The starting design was a 118-residue nanobody that had no well-defined predicted position on its target, a bacterial DUF1801 domain-containing protein. All structures and statements about binding here come from computed interfaces, and none was tested by experiment.

Target sequence: MTSDPGTVDEYIAAAPQHARTILQEIRQVVRAAAPDAEEVISYKMPTLKQHGVLIHYGAFKHHIGVFPPVAGDATLERALEPYAGPKGNLRFPMDRPIPLSLVRRIVKLRLEQNIARASEKSSRSKRKTSGRGIL

Starting nanobody: QVQLVETGGGLVQPGGSLKLSCAASGSNIRIIIAGWYRQAPGKQRELVATMISDGTTKSEDSVKGRFTISRDNAKNTVYLQMNSLKPEDTAVYYCNALILTSGALEYWGQGTQVTVSS

Predicted starting complex, target first:
Amino acid sequence: MTSDPGTVDEYIAAAPQHARTILQEIRQVVRAAAPDAEEVISYKMPTLKQHGVLIHYGAFKHHIGVFPPVAGDATLERALEPYAGPKGNLRFPMDRPIPLSLVRRIVKLRLEQNIARASEKSSRSKRKTSGRGIL
Amino acid sequence: QVQLVETGGGLVQPGGSLKLSCAASGSNIRIIIAGWYRQAPGKQRELVATMISDGTTKSEDSVKGRFTISRDNAKNTVYLQMNSLKPEDTAVYYCNALILTSGALEYWGQGTQVTVSS
């Protein structure tokens, strides 16, 4: 009985041949952008986490899907518009070069956002005396 | 604080149906990916169905044609409609969601038992 891939290595090895090189390129870029991030499988997709999710990426029939949507950087959001559906989930067609520089920028932005949120949460906890809950 | 709560589990006869619900509590939440996982005794947890916020769904091969994931955007609730249930579907079912607030965090429910037995 075959289970889901447990590692990104296993995921890529099991991917269709045309997607394997693309996945390795993306993997190299995302790991370099967040070298301290934990690499795992979630939703049967390669995932990086550091203080929360940085990126899920995976091979679909004709594209690489990237999640979650990007917010908080209007210039990057504009650059990503050609790849975004109505809800902002990203699709990078595999029949064209993957915009690896945009992928790197996505990871770096989310790392900054995750670090800032974690720092804010810590400060809010220390100041809480009469308030309710954390965000 | 975001919480996921599953309901709808129970005992059902083979061939029967159940509908599981997973309600996300919290304000200004946006579910990006939702999934239903299951874990039978002595087995690893496995994904059975996935929904992406654009409406894309996938049911895994073991349940394809029998289980359907859906959502009610107004209620921040994700469902798993389970039809033609078999004894091998007996498991604890967990909902899981990637939720965007100020960052992207993954949440798990505590699980709901589904038992298919004659």
């Amino acid at each position: 009985m075959t289970s889901d891939p447990g590692t990104v290595d296993e995921y890529i090895a099991a991917a269709p041949q045309h997607a394997r090189t693309i996945l390795q390129e993306i993997r190299q870029v995302v790991r370099a952008a967040a070298p301290d991030a934990e690499e795992v499988i979630s939703y049967k997709m390669p995932t990086l986490k550091q203080h929360g999710v940085l990126i899920h990426y995976g091979a679909f029939k004709h594209h690489i899907g990237v999640f979650p949507p990007v917010a908080g950087d209007a210039t990057l959001e504009r650059a990503l518009e050609p790849y975004a559906g109505p809800k902002g989930n990203l699709r990078f067609p595999m029949d064209r070069p993957i915009p690896l520089s945009l992928v790197r920028r996505i990871v770096k932005l989310r790392l900054e956002q995750n670090i800032a949120r974690a720092s804010e949460k810590s400060s809010r906890s220390k100041r809480k005396t009469s308030g309710r809950g954390i965000l | 604080q975001v919480q996921l709560v599953e309901t709808g589990g129970g005992l059902v006869q083979p061939g029967g149906s159940l509908k599981l619900s997973c309600a996300a509590s919290g304000s200004n939440i946006r579910i990006i990916i939702a999934g239903w996982y299951r874990q039978a005794p002595g087995k690893q947890r496995e994904l059975v169905a996935t929904m992406i916020s654009d409406g894309t769904t996938k049911s895994e091969d073991s349940v394809k044609g029998r289980f359907t994931i859906s959502r009610d955007n107004a209620k921040n609730t994700v469902y798993l409609q389970m039809n033609s249930l078999k004894p091998e579907d007996t498991a604890v079912y967990y909902c899981n969601a990637l939720i965007l607030t100020s960052g992207a965090l993954e949440y798990w429910g505590q699980g709901t038992q589904v038992t298919v037995s004659s």

Residues are numbered sequentially along each chain, not by an antibody scheme. Each mutant was made from the current lead, initially the starting design, and every substitution was in the binder.

The first mutant, L98R, placed a positive charge in CDR3, at a leucine with no assignable target partner. It was a poorer predicted binder than the starting design. Its pose was also uncertain, so contacts could not explain the decline.

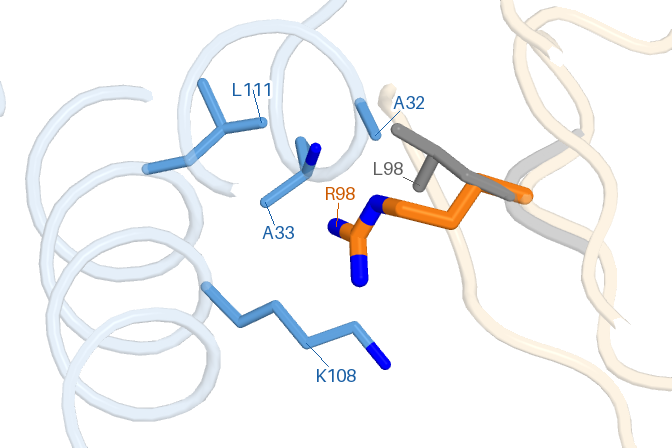
Binder substitution L98R near target A32, A33, K108 and L111, with the old binder laid onto the new pose (old side chain gray, new one orange, target residues blue). Throughout, dashed lines are the polar contacts of just the one model drawn; the description keeps to bonds found in a majority of the models.

K58M exchanged a CDR2 lysine, likewise without defined contacts, for an uncharged side chain of similar reach. By the model, the mutant was about as likely to bind as the current lead, and it was not kept. M58 only grazed target Y43 and K44, apparently too lightly to matter.

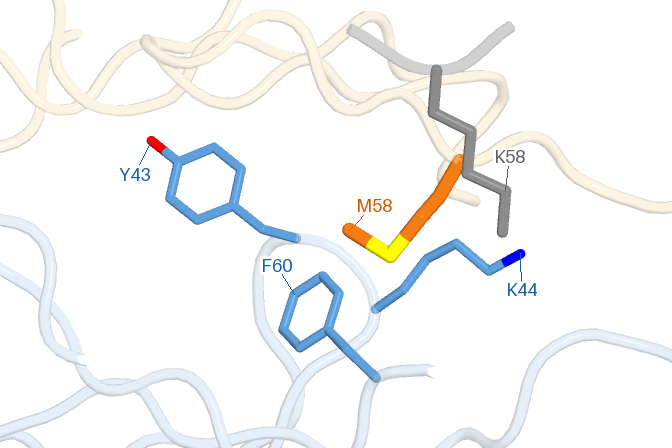
Binder substitution K58M with target Y43, K44 and F60.

S102Y put a large aromatic ring on CDR3 in place of a serine whose partners were unknown. The substitution was computed to be unfavorable. No reliable pose emerged to show why.

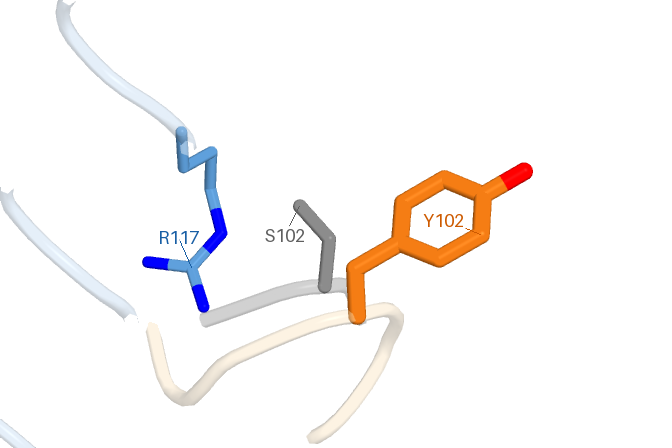
Binder substitution S102Y with target R117.

The next mutant combined I52S in CDR2 with A97W and S102Q in CDR3, all at positions without established contacts. It was less likely to bind, by the model. Its placement remained unresolved, and the loss could not be assigned to any one substitution.

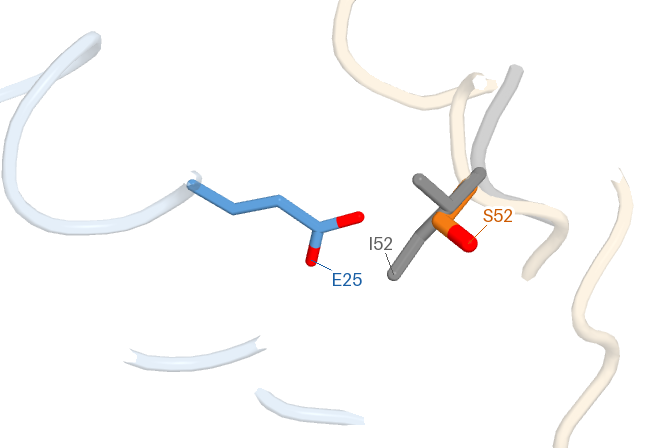
Binder substitution I52S near target E25, with the old binder laid onto the new pose.

I33Y replaced a branched aliphatic residue in CDR1, not yet placed against the target, with a larger aromatic one. The result was a poorer predicted binder. Again there was no dependable interface to interpret.

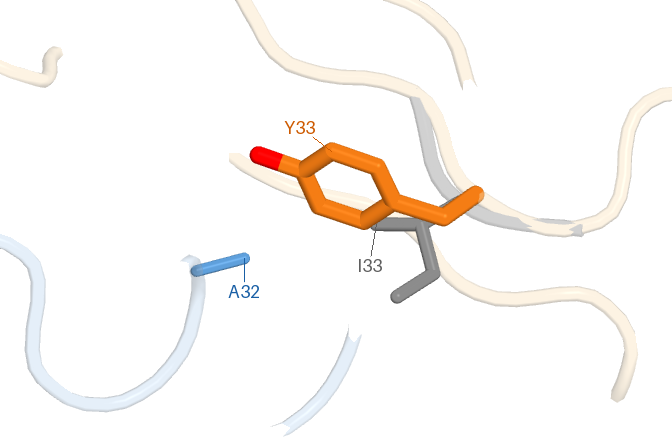
Binder substitution I33Y near target A32, with the old binder laid onto the new pose.

S102Q was then tested alone, giving that unplaced CDR3 position a longer polar side chain. Predicted binding was essentially unchanged, and the starting design remained the current lead. Q102 made no consistent contact with the target, which fitted the neutral result.

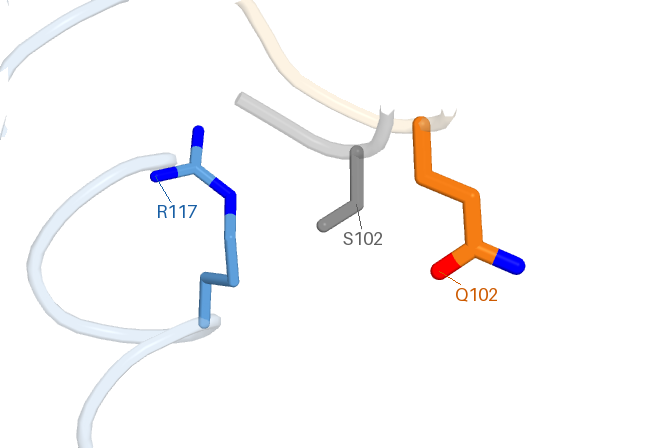
Binder substitution S102Q with target R117.

L98F kept position 98 hydrophobic but swapped the leucine, still without known partners, for an aromatic residue. This was computed to be unfavorable. As with arginine at this position, the pose was too uncertain to supply a reason.

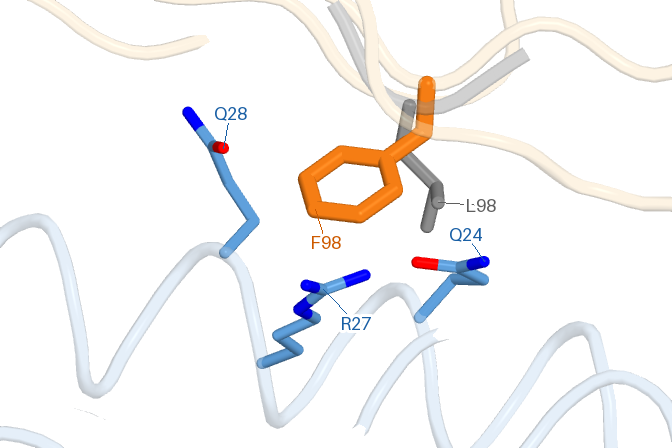
Binder substitution L98F near target Q24, R27 and Q28, with the old binder laid onto the new pose.

A34S in CDR1, K58M in CDR2 and N96V in CDR3 were introduced together, none of the original residues having defined contacts. The mutant was more likely to bind, by the model, and became the current lead with all three substitutions. In its pose, V96 packed against target Y43, S34 brushed the same tyrosine, and M58 lay against target K44. Nonpolar side chains plausibly suited the aromatic ring and the lysine's hydrocarbon stem in this target loop. K58M alone had been neutral, so the gain appeared to need at least one of the other two substitutions, but their shares were not separated.

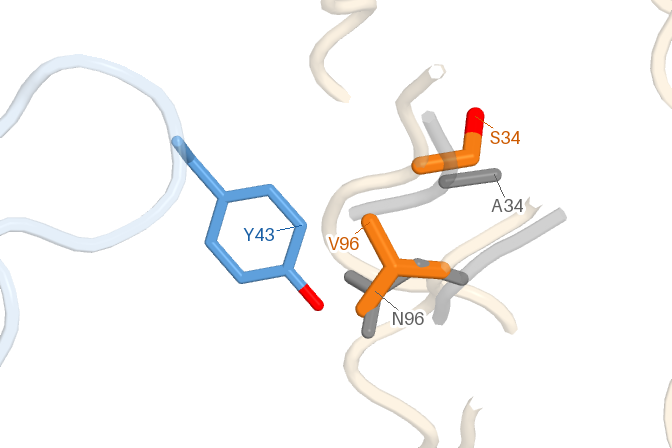
Binder substitutions N96V and A34S with target Y43.

I33F enlarged a CDR1 side chain that, in the current lead, sat against target Y43, H56 and F67. The mutant was a far poorer predicted binder. It lost the defined pose, suggesting that a rigid ring did not fit where isoleucine nestled among three target rings. The earlier decline with tyrosine was compatible with that reading.

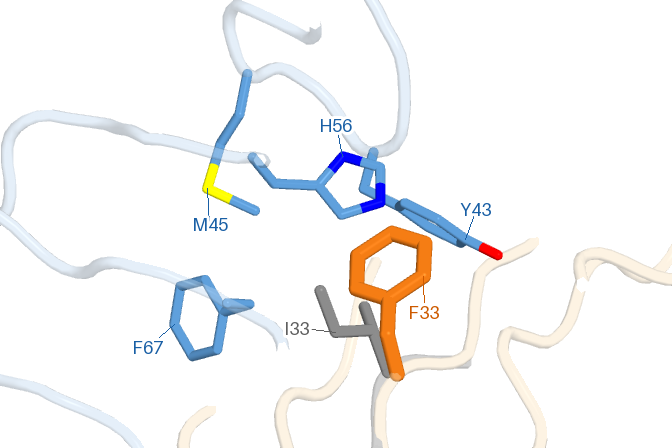
Binder substitution I33F among target Y43, M45, H56 and F67, with the mutant laid onto the earlier design's pose.

Another mutant carried I33M, L98G and E106R. Besides the aromatic contacts of I33, these involved two CDR3 residues: L98 packed against target Y43 and P68 and made a backbone hydrogen bond to Y43, while E106 formed a salt bridge with target K49. The combination was computed to be strongly unfavorable, and no reliable pose remained. Glycine would remove packing and loosen the loop, and arginine would set a positive charge near K49. Either could have contributed, but no substitution was isolated.

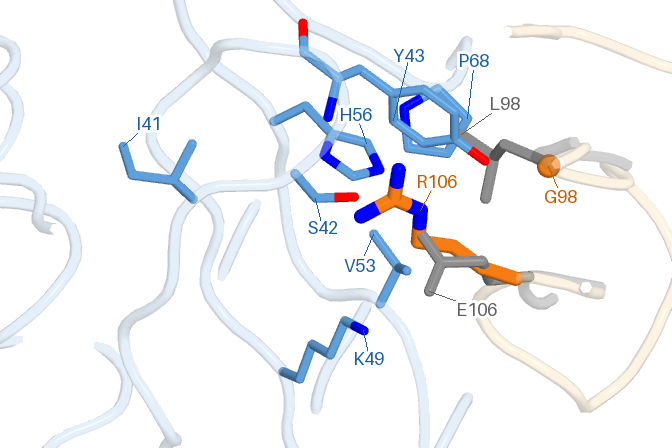
Binder substitutions E106R and L98G near target S42, Y43, K49 and P68, with the mutant laid onto the earlier design's pose.

S53N lengthened a CDR2 serine that was hydrogen-bonded to target N89. The mutant was a better predicted binder and became the current lead. N53 kept a hydrogen bond to N89 and also packed against target K87, so the longer amide probably added contact while preserving the polar pairing. The gain came even though binder T56 lost contact with target F60, and binder E60 with target D4.

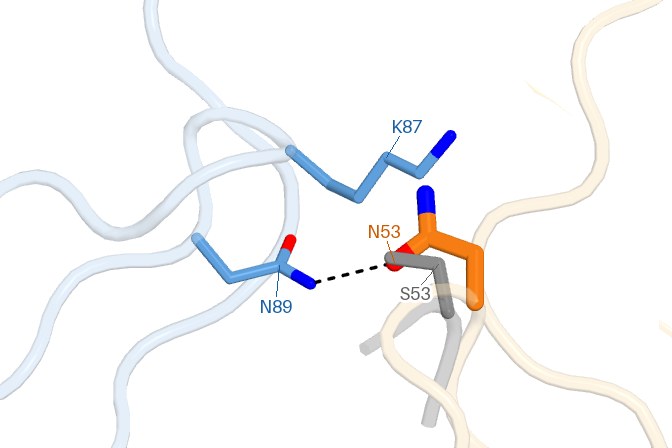
Binder substitution S53N with target K87 and N89.

L105Y altered a CDR3 leucine that rested against R117 in a target helix. By the model, binding became much less likely. The nanobody could no longer be placed reliably. Although tyrosine often stacks well with arginine, its longer, flatter side chain may not have fitted the space that leucine occupied.

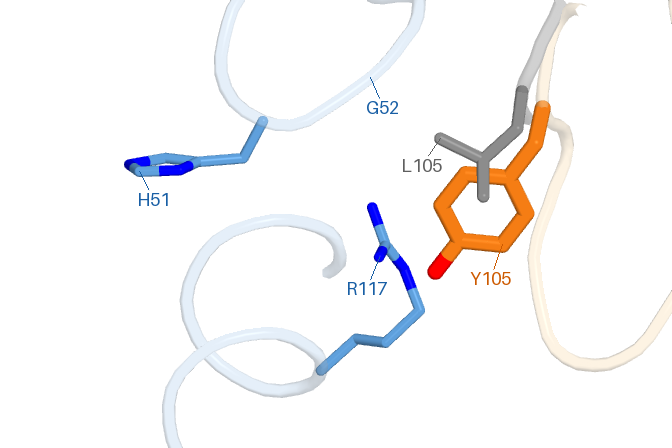
Binder substitution L105Y near target H51, G52 and R117, with the mutant laid onto the earlier design's pose.

G103T added a side chain to a CDR3 glycine that had only skimmed target R117. The substitution was computed to be strongly favorable and was carried forward in the current lead. T103 formed a hydrogen bond to the helical target residue R110. Elsewhere, binder T50 gained packing against target Y43, and the contacts of T56 with target F60 and of E60 with target D4 returned. Binder I32 and L98 lost packing against target P68 and V53, respectively, and E106 lost a hydrogen bond to target S42. The new bond, perhaps helped by a less flexible loop, may have settled the whole nanobody into a better position.

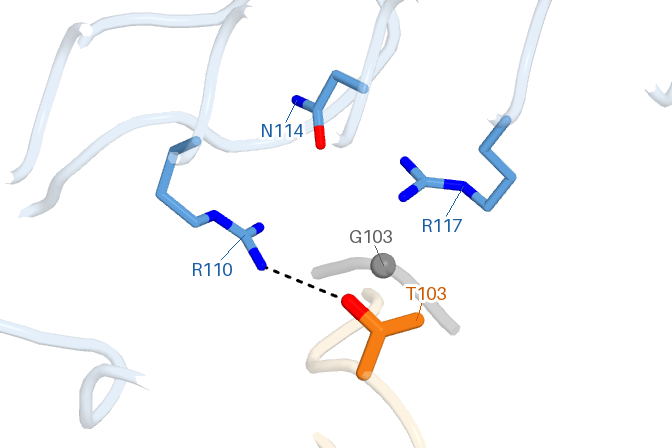
Binder substitution G103T with target R110, N114 and R117.

I52E introduced a carboxylate in CDR2, where isoleucine packed against target F60 and F67. This gave a far poorer predicted binder with no well-defined pose. The likely cause was the loss of hydrophobic packing, together with the cost of burying a charge against two phenylalanines.

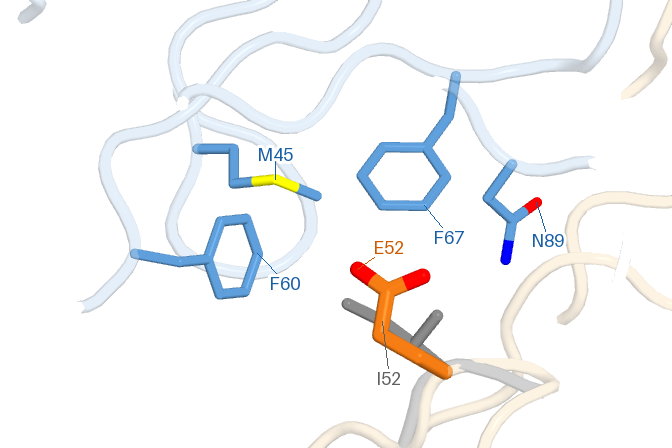
Binder substitution I52E near target M45, F60, F67 and N89, with the mutant laid onto the earlier design's pose.

A97L enlarged a CDR3 alanine in marginal contact with target Y43. The mutant was less likely to bind, by the model. Leucine touched Y43 just as lightly. Binder I32 and L100 gained packing against target P68 and P69, respectively, but L98 lost its backbone hydrogen bond to Y43, and T103 and A104 lost their bonds to target R110. The extra bulk seemed to shift CDR3, trading useful hydrogen bonds for less valuable packing.

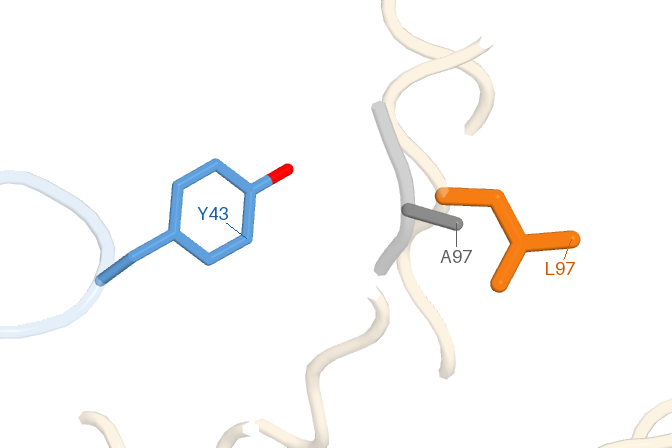
Binder substitution A97L with target Y43.

I33M, T50V and the reversion N53S were tested together. In the current lead, I33 contacted target Y43 and F67, T50 in CDR2 contacted Y43, and N53 engaged target K87 and N89. The set was computed to be strongly unfavorable. M33 and V50 preserved the earlier packing, and M33 also reached target H56, but S53 only brushed K87 and N89, and binder E106 lost a hydrogen bond to Y43. The weakened polar contacts were a plausible cause, consistent with the earlier advantage of asparagine over serine, although the large drop could not be attributed to one substitution.

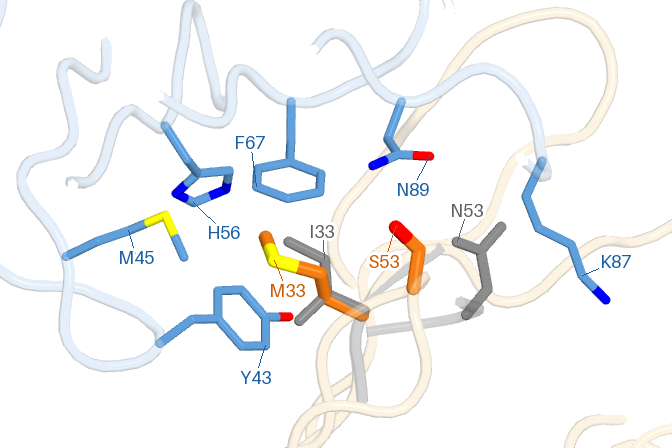
Binder substitutions I33M and N53S with target Y43, H56, F67, K87 and N89.

D54G removed a CDR2 aspartate that formed a salt bridge with R91 on a target strand. The model made this mutant much less likely to bind. Its pose became uncertain, suggesting that the charge pair helped to anchor CDR2, though the added flexibility of glycine could also have mattered.

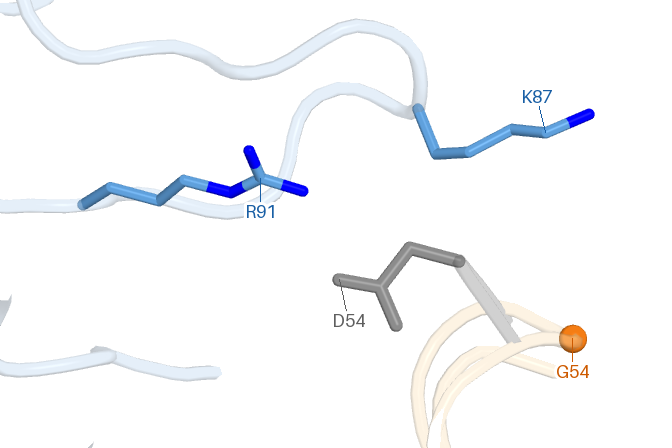
Binder substitution D54G near target K87 and R91, with the mutant laid onto the earlier design's pose.

A104I placed a branched side chain in CDR3, where alanine packed against target P68 and made a backbone hydrogen bond to target R110. The mutant was a poorer predicted binder. I104 still contacted P68, but both its backbone bond and the T103 bond to R110 were gone. As with A97L, added bulk appeared to displace the loop from that arginine.

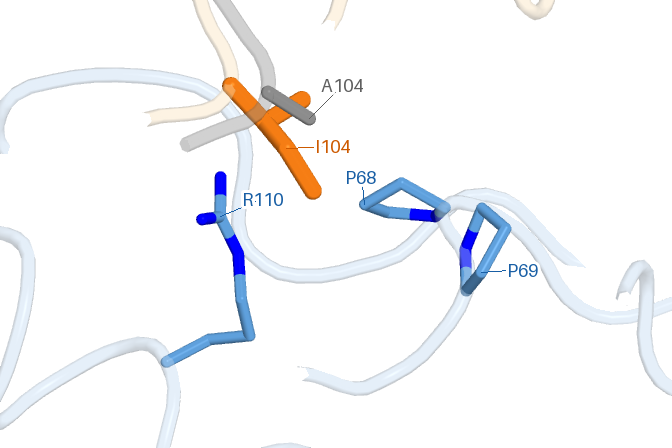
Binder substitution A104I with target P68, P69 and R110.

The best design overall was the lead established by G103T, which carried A34S, S53N, K58M, N96V and G103T. It was a far better predicted binder than the starting design, and its interface was modelled with confidence.

Final nanobody: QVQLVETGGGLVQPGGSLKLSCAASGSNIRIIISGWYRQAPGKQRELVATMINDGTTMSEDSVKGRFTISRDNAKNTVYLQMNSLKPEDTAVYYCVALILTSTALEYWGQGTQVTVSS

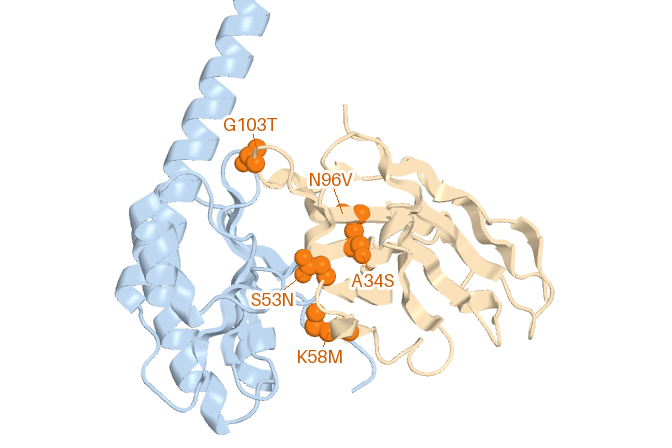
The whole final complex, with the target pale blue, the binder pale orange and the side chains that differ from the start shown as orange spheres.

Taken together, the predictions favored a binder that surrounded target Y43 with modestly sized side chains and hydrogen-bonding groups. Binder I33, L47, T50 and V96 packed against this tyrosine, while framework Y37 bonded to its backbone, and E106 and the backbone of L98 supplied further hydrogen bonds. Nearby, the modelled interface paired nonpolar residues with the target: I52 against F60 and F67, M58 against K44 and F60, and L98 against P68. Support for V96 and M58 came from a combined mutant with S34, and Y37 and L47 were never varied.

Around this core, the predictions favored specific polar partners: an amide at binder position 53 for target K87 and N89, an acid at 54 for R91, and threonine at 103 for R110. An acid at 106 complemented target K49, though it was never tested alone. CDR3 fared best with alanine at 97 and 104 and with leucine at 105 against target R117. The changes to avoid, by the model, were aromatic rings at binder positions 33 and 105, a negative charge at 52, loss of the aspartate at 54, and extra CDR3 bulk that disturbed the hydrogen bonds to R110. Every mutant that replaced L98 was also a poorer predicted binder, so the predictions favored keeping that leucine.